Minibinder variants against a YkuS family protein

The target is a YkuS family protein from Brevibacillus.

Target sequence: MARVAVEQSLTPISQMLRDNGYEVVQLGNWQQEVDAVVITGQDDNMMGMANIATGAPVINAEGMTAQEVFHAVNQRLSQTEHH

Starting binder sequence: SRIMRQIQELRKMISKRMRKVDRELEKILRKIERRRRKNGGRYSEKDMRKLRLMLFILQQLKRRDDAQ

Here is the predicted structure of the unmutated complex.
């Protein structure tokens, strides 16, 4: 089961991911590995630091629906499963 | 505040090994504290979101450092 860290305020995105079989964790209190990160409203520098720190893809949800974010997470995680 | 204290503690643990990251975090924290002082001592929701992400970043860096 893939684990996705989601910014606390992104409730519809978190629910969409849970409904589709992802384990969702909140950013502020999670110290274990994650397979992807979903955040919004952060500049490229902050996004880059999150990617470096986790070793996982980081998706910027700004301007995206929950369904669009879900598809982006699926796409990014399926790319890491291929080789 | 509690989240700022956690952030500063984690920064001390990583500062020697991750100097570039620590310098960037310090710049962001100074701006957040400046805005807090102008906002009656309270963090905006936008700044609280940044603090939560910074805490997560630092925790992940510590986890990876501890695994080595």
């Amino acid at each position: 089961m893939a684990r996705v860290a989601v910014e606390q305020s992104l409730t519809p995105i978190s629910q969409m991911l849970r409904d589709n079989g992802y384990e969702v964790v909140q950013l502020g209190n999670w110290q274990q590995e994650v397979d992807a990160v979903v955040i919004t409203g952060q500049d490229d520098n902050m996004m880059g630091m999150a990617n470096i720190a986790t070793g996982a893809p980081v998706i910027n949800a700004e301007g995206m629906t929950a369904q669009e974010v879900f598809h982006a997470v699926n796409q990014r995680l399926s790319q890491t499963e291929h080789h | 505040s509690r989240i700022m204290r956690q952030i500063q503690e984690l920064r001390k643990m990583i500062s020697k090994r991750m100097r570039k990251v620590d310098r960037e975090l310090e710049k962001i924290l100074r701006k957040i504290e400046r805005r807090r002082r102008k906002n009656g001592g309270r963090y905006s929701e936008k700044d609280m979101r940044k603090l939560r992400l910074m805490l997560f970043i630092l925790q992940q860096l510590k986890r990876r450092d501890d695994a080595q």

All structures and effects described here are computed predictions, and none has been confirmed by experiment.

Problem: What do the binder changes K50W and L53T together do to affinity for the target?

Solution: They lower predicted affinity sharply, so the starting design remains the current lead. In binder helix 3, L53 nestles against target I39, Q42 and M46, while binder K50 only grazes the last two. The mutant cannot be placed reliably on the target. Losing leucine's nonpolar bulk is a plausible cause, but the two changes are not separated.

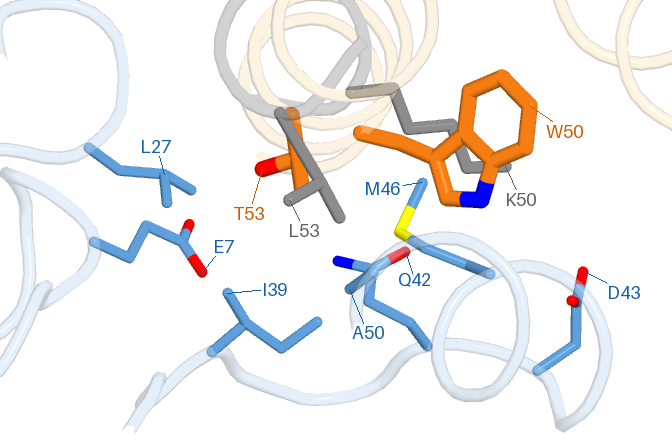
K50W and L53T, with old side chains in gray, new ones in orange, and target residues including I39, Q42 and M46 in blue. Throughout, dashed lines are the polar contacts of just the one model drawn; the text follows the consensus of the predictions, so the two can differ.

Problem: Is there reason to worry that M54I with Q59Y might spoil binding?

Solution: No, the pair is predicted to enhance it, and this mutant becomes the current lead. Binder position 54 rests on target M46 as either residue. The tyrosine keeps glutamine's contact with target Q31 and adds N29, while binder V21 now meets target M49. A broad ring may cover the target loop better, though either change could be responsible.

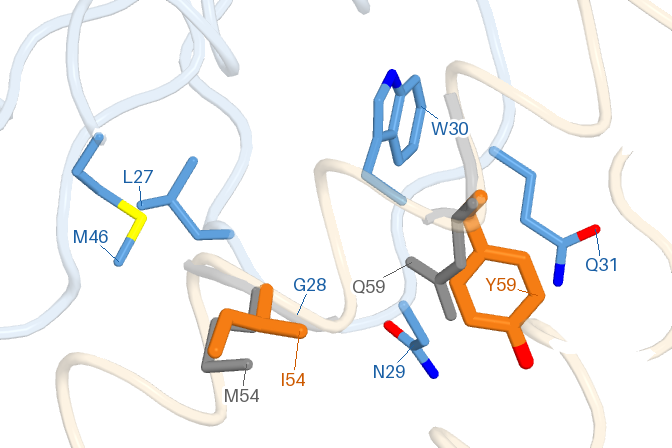
M54I and Q59Y beside target N29, Q31 and M46.

Problem: Could K50S give the binder a tighter hold on the target?

Solution: No, the modelled hold stays similar, and K50 is kept. Serine trades lysine's glancing contacts with target Q42 and M46 for a hydrogen bond to Q42. That bond may be worth little more than the bonds to water it replaces.

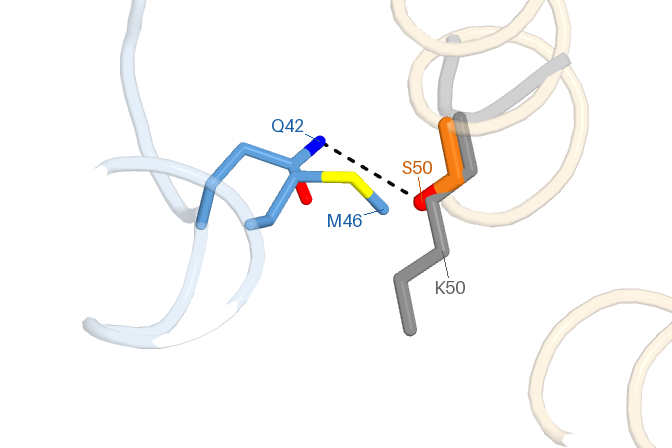
K50S near target Q42 and M46.

Problem: Could L55F with R63D weaken the interaction?

Solution: Yes, the prediction is weaker, and both helix 3 changes are dropped. Leucine lies against target G28, which phenylalanine only brushes. Arginine lies along target Q32 and E33, whereas aspartate meets Q31. Binder F56 also loses target V34, although binder R64 gains a hydrogen bond to the backbone of target A53. A negative charge may be unwelcome near target E33, but neither change is tested alone.

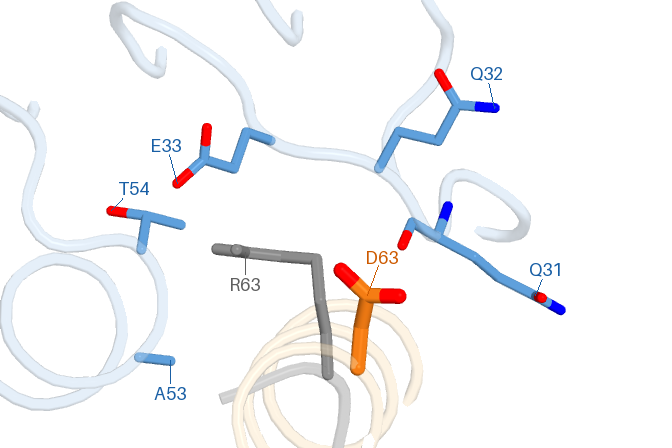
R63D near target Q31, Q32 and E33.

Problem: Before R52E goes on the order sheet, does it hurt binding?

Solution: No, it is computed to be essentially neutral, and the current lead stands. This helix 3 position loses a backbone-to-backbone hydrogen bond with target G28, leaving faint contact with target L27 and G28. Binder K50 meanwhile settles against target M46, which may compensate.

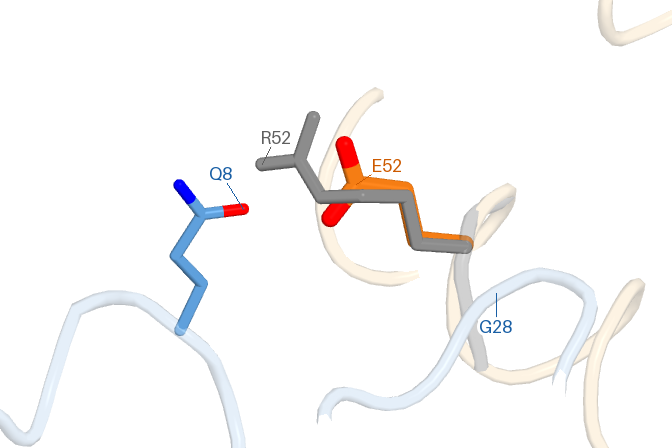
R52E near target Q8 and G28.

Problem: How does affinity respond to K50R with L53Q?

Solution: Predicted affinity falls steeply, and the mutant is set aside. Glutamine hydrogen-bonds to target E7 and the T40 backbone, but gives up leucine's packing with target I39 and Q42. Binder R49 loses its own bond to target T40, and binder L55 and F56 lose target G28 and W30, respectively. Both new side chains touch target M46. Polar bonds seem a poor substitute for leucine's fit, although K50R may contribute.

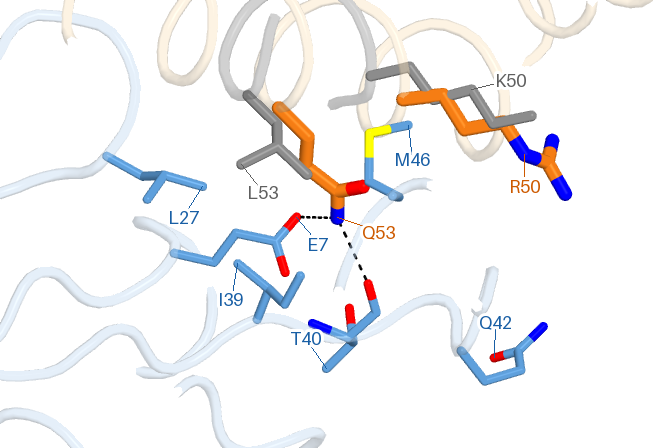
K50R and L53Q among target E7, I39, T40 and M46.

Problem: Should V21L raise concern about binding?

Solution: No, it seems to leave predicted binding alone, and it is not adopted. Either side chain reaches from binder helix 2 to target M49. Elsewhere, target M46 exchanges binder I28 for binder K50, and binder R64 gains a hydrogen bond to the backbone of target A53.

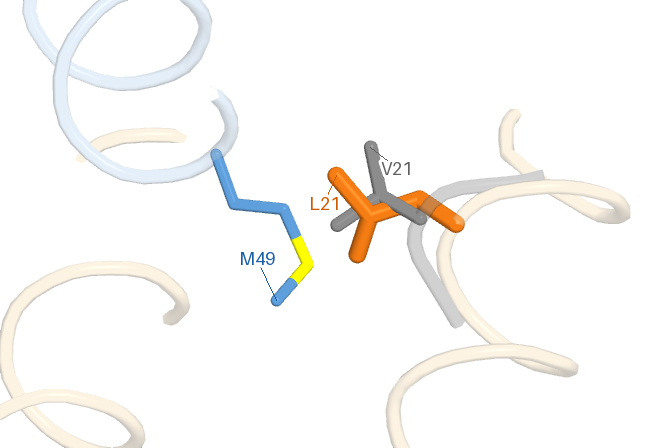
V21L beside target M49.

Problem: Might R19K tighten the binder's grip?

Solution: No, the computed grip is much the same, so R19 stays. Neither residue at this helix 2 position makes lasting contact with the target, and the positive charge is preserved.

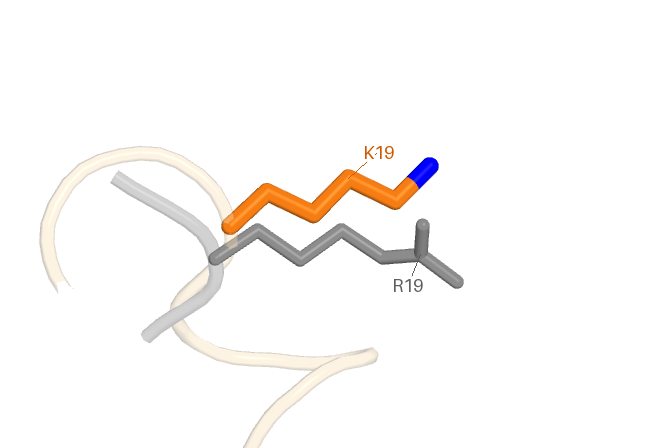
R19K, with no target residue close enough to be drawn.

Problem: Could K16P with V21I weaken the interaction?

Solution: That is unlikely, as the pair is predicted to strengthen it, and both changes enter the current lead. Binder position 16 sits in a loop and has no consistent target contact before or after. Isoleucine keeps valine's contact with target M49 and also reaches I52, which leucine does not. Side-chain shape may therefore matter, though proline could also help by stiffening the loop.

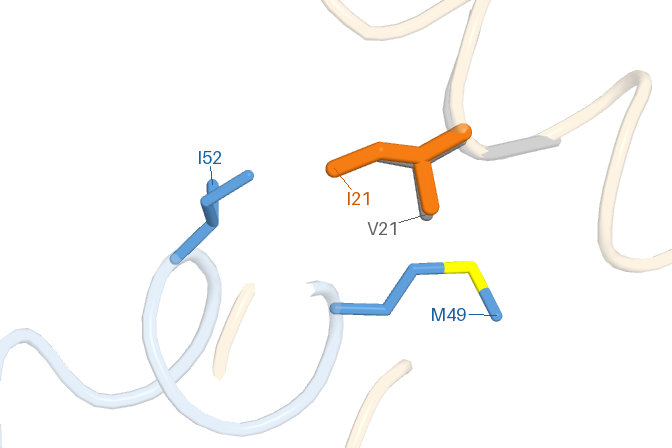
V21I beside target M49 and I52.

Problem: Would ordering the binder with R64K cost any binding?

Solution: No, the change is essentially neutral in the prediction, and R64 is retained. From late in helix 3, both residues hydrogen-bond to the backbone of target I52, and both carry a positive charge.

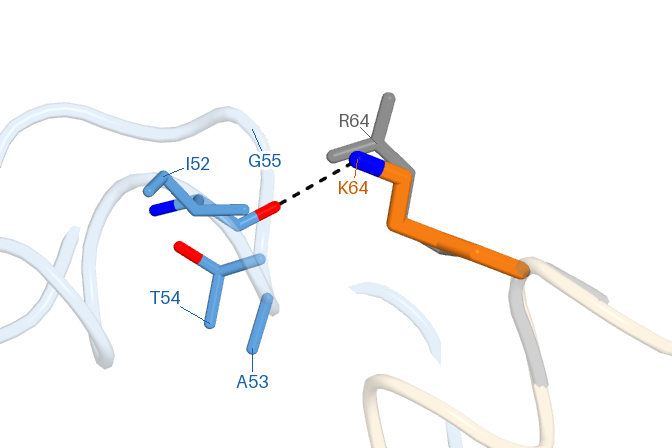
R64K near target I52, A53 and T54.

Problem: What do L25P and L55M together do to affinity?

Solution: They greatly lower predicted affinity, and neither is kept. The contacts do not explain this: binder position 25 still touches target M49, binder E24 joins it there, and methionine adds target N29 to leucine's contact with G28. Proline lacks the backbone hydrogen that a helix uses for bonding and may destabilize helix 2, but its effect is not isolated.

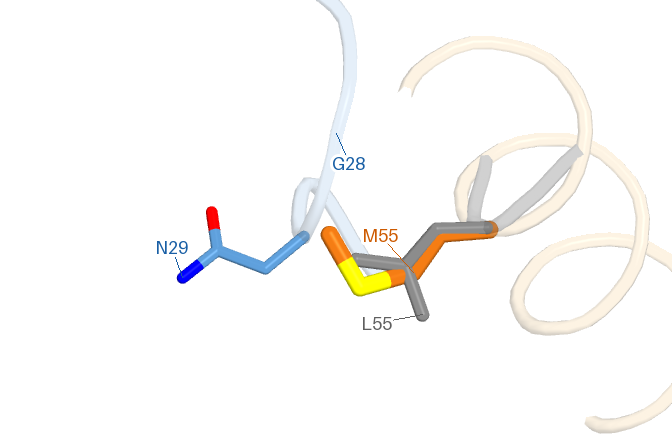
L55M beside target G28 and N29.

Problem: Is L53E a cause for worry about binding?

Solution: Yes, binding is predicted to worsen, so L53 stays. Glutamate still touches target I39 and Q42 and hydrogen-bonds to the latter, but it loses target M46 and brings a negative charge close to target E7. Binder R49 loses its salt bridge to E7 and its bond to the target T40 backbone, while binder R52 takes over the bridge. Repulsion and reduced nonpolar contact probably outweigh the gains.

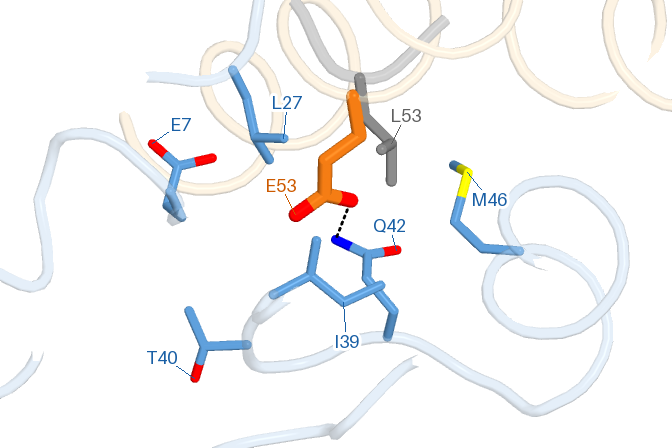
L53E among target E7, I39, Q42 and M46.

Problem: Could R64L give a firmer hold on the target?

Solution: No, the expected hold is similar, and the current lead is unchanged. The hydrogen bond to the backbone of target I52 gives way to packing against target A53. Together with the lysine result, this suggests a tolerant position.

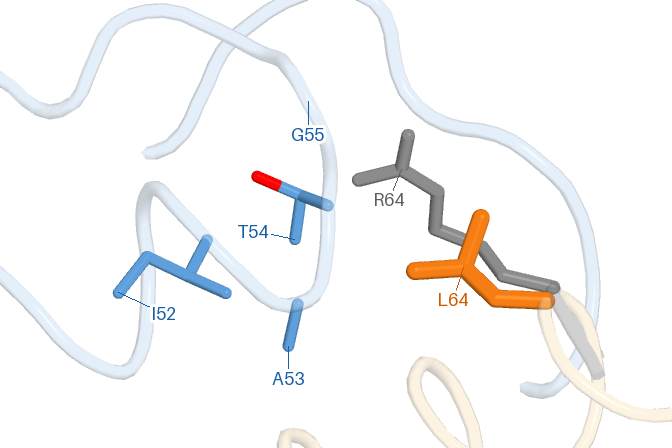
R64L near target I52 and A53.

Problem: Might R52E with L53P loosen the interaction?

Solution: Yes, the modelled interaction is weaker, and the pair is rejected. Where arginine only skims target G28, glutamate meets target E7, Q8 and L27, bonding to the Q8 backbone but facing a like charge on E7. Proline keeps target M46 and adds L27, yet loses I39 and Q42. Binder I28, R49 and I57 also shed contacts. Since R52E alone is neutral in an earlier lead, the proline within helix 3 is the likelier cause.

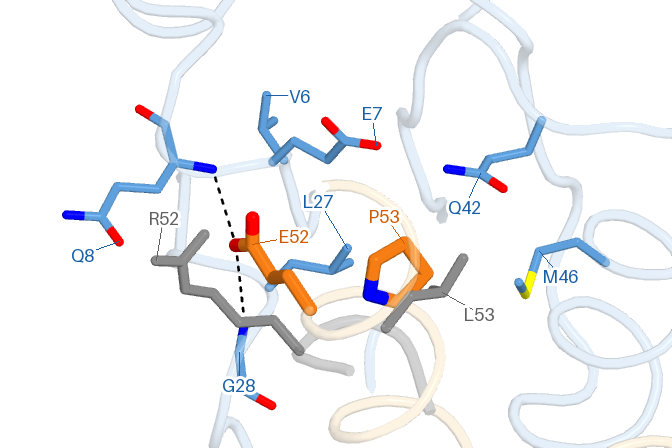
R52E and L53P among target E7, Q8, L27 and M46.

Problem: Before M18W is ordered, is it expected to hurt binding?

Solution: No, it is predicted to help, and this mutant becomes the current lead. Methionine in this binder loop has no stable target contact, whereas tryptophan lies against target I52. Binder Y59 also gains target G28. The large ring probably extends the nonpolar patch that binder I21 already forms with target I52.

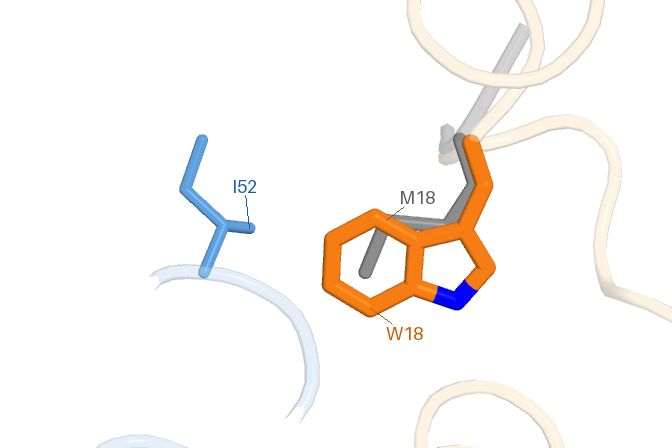
M18W beside target I52.

Problem: What effect does K50E have on affinity?

Solution: It leaves predicted affinity about the same and is not carried forward. Lysine grazes target Q42 and M46, and glutamate grazes only Q42. Such a marginal position apparently accepts even a reversal of charge.

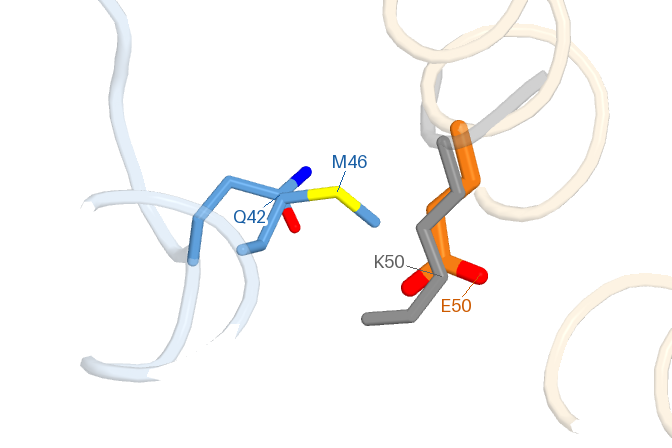
K50E near target Q42 and M46.

Problem: Should a designer worry that L53Y might spoil binding?

Solution: Yes, predicted binding is far worse, and leucine is kept. Tyrosine preserves the contacts with target I39, Q42 and M46 and adds L27. Farther along the helix, however, binder Y59 loses target G28, and binder R63 loses its salt bridge to target E33. The ring may be too bulky for the helix to seat properly.

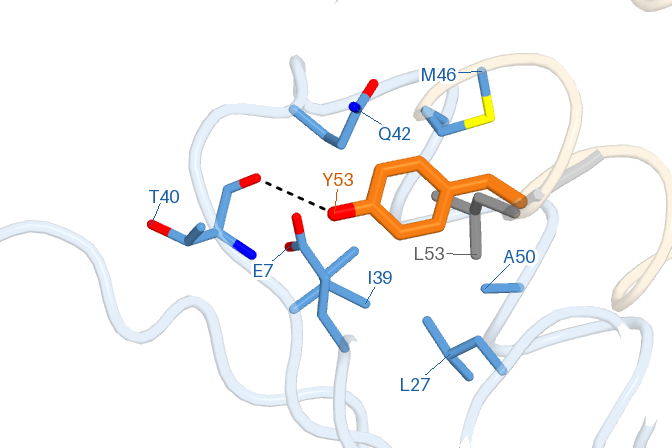
L53Y among target L27, I39, Q42 and M46.

The best design of the series carries K16P, M18W, V21I, M54I and Q59Y. It ranks far above the start in predicted binding, and its interface is modelled with confidence.

Final binder sequence: SRIMRQIQELRKMISPRWRKIDRELEKILRKIERRRRKNGGRYSEKDMRKLRLILFILYQLKRRDDAQ

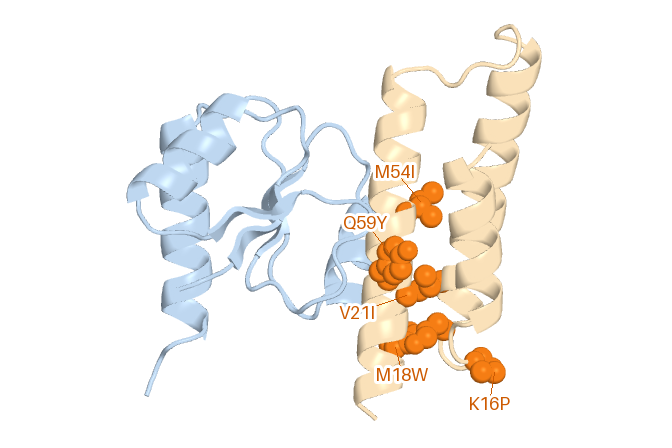
The final complex, with the target in pale blue, the binder in pale orange and the side chains that differ from the start as orange spheres.

The predictions favor a nonpolar face on binder helix 3. Binder L53 fits against target I39, Q42 and M46, and every mutant replacing it fares worse. Binder F56 spreads over a patch including target A5, L27, W30 and V37, while binder I54, I57 and L61 cover target M46, M49, A50 and A53. From helix 2, binder L25 and I28 add contacts with target M49 and M46. The favored additions lie around this core: tryptophan at binder 18 against target I52 and, each supported only as half of a pair, isoleucine at 21 and tyrosine at 59.

Polar contacts complete the modelled interface. Binder R49 and R63 form salt bridges with target E7 and E33, binder E24 bonds to target N45, and binder Q60 bonds to the backbone of target W30 and Q32. Binder positions 19, 50, 52 and 64 tolerate the single changes tried. The predictions argue against polar, charged or oversized residues at binder 53 and, less certainly because the changes come in pairs, against proline within either contacting helix or an acidic residue at binder 63.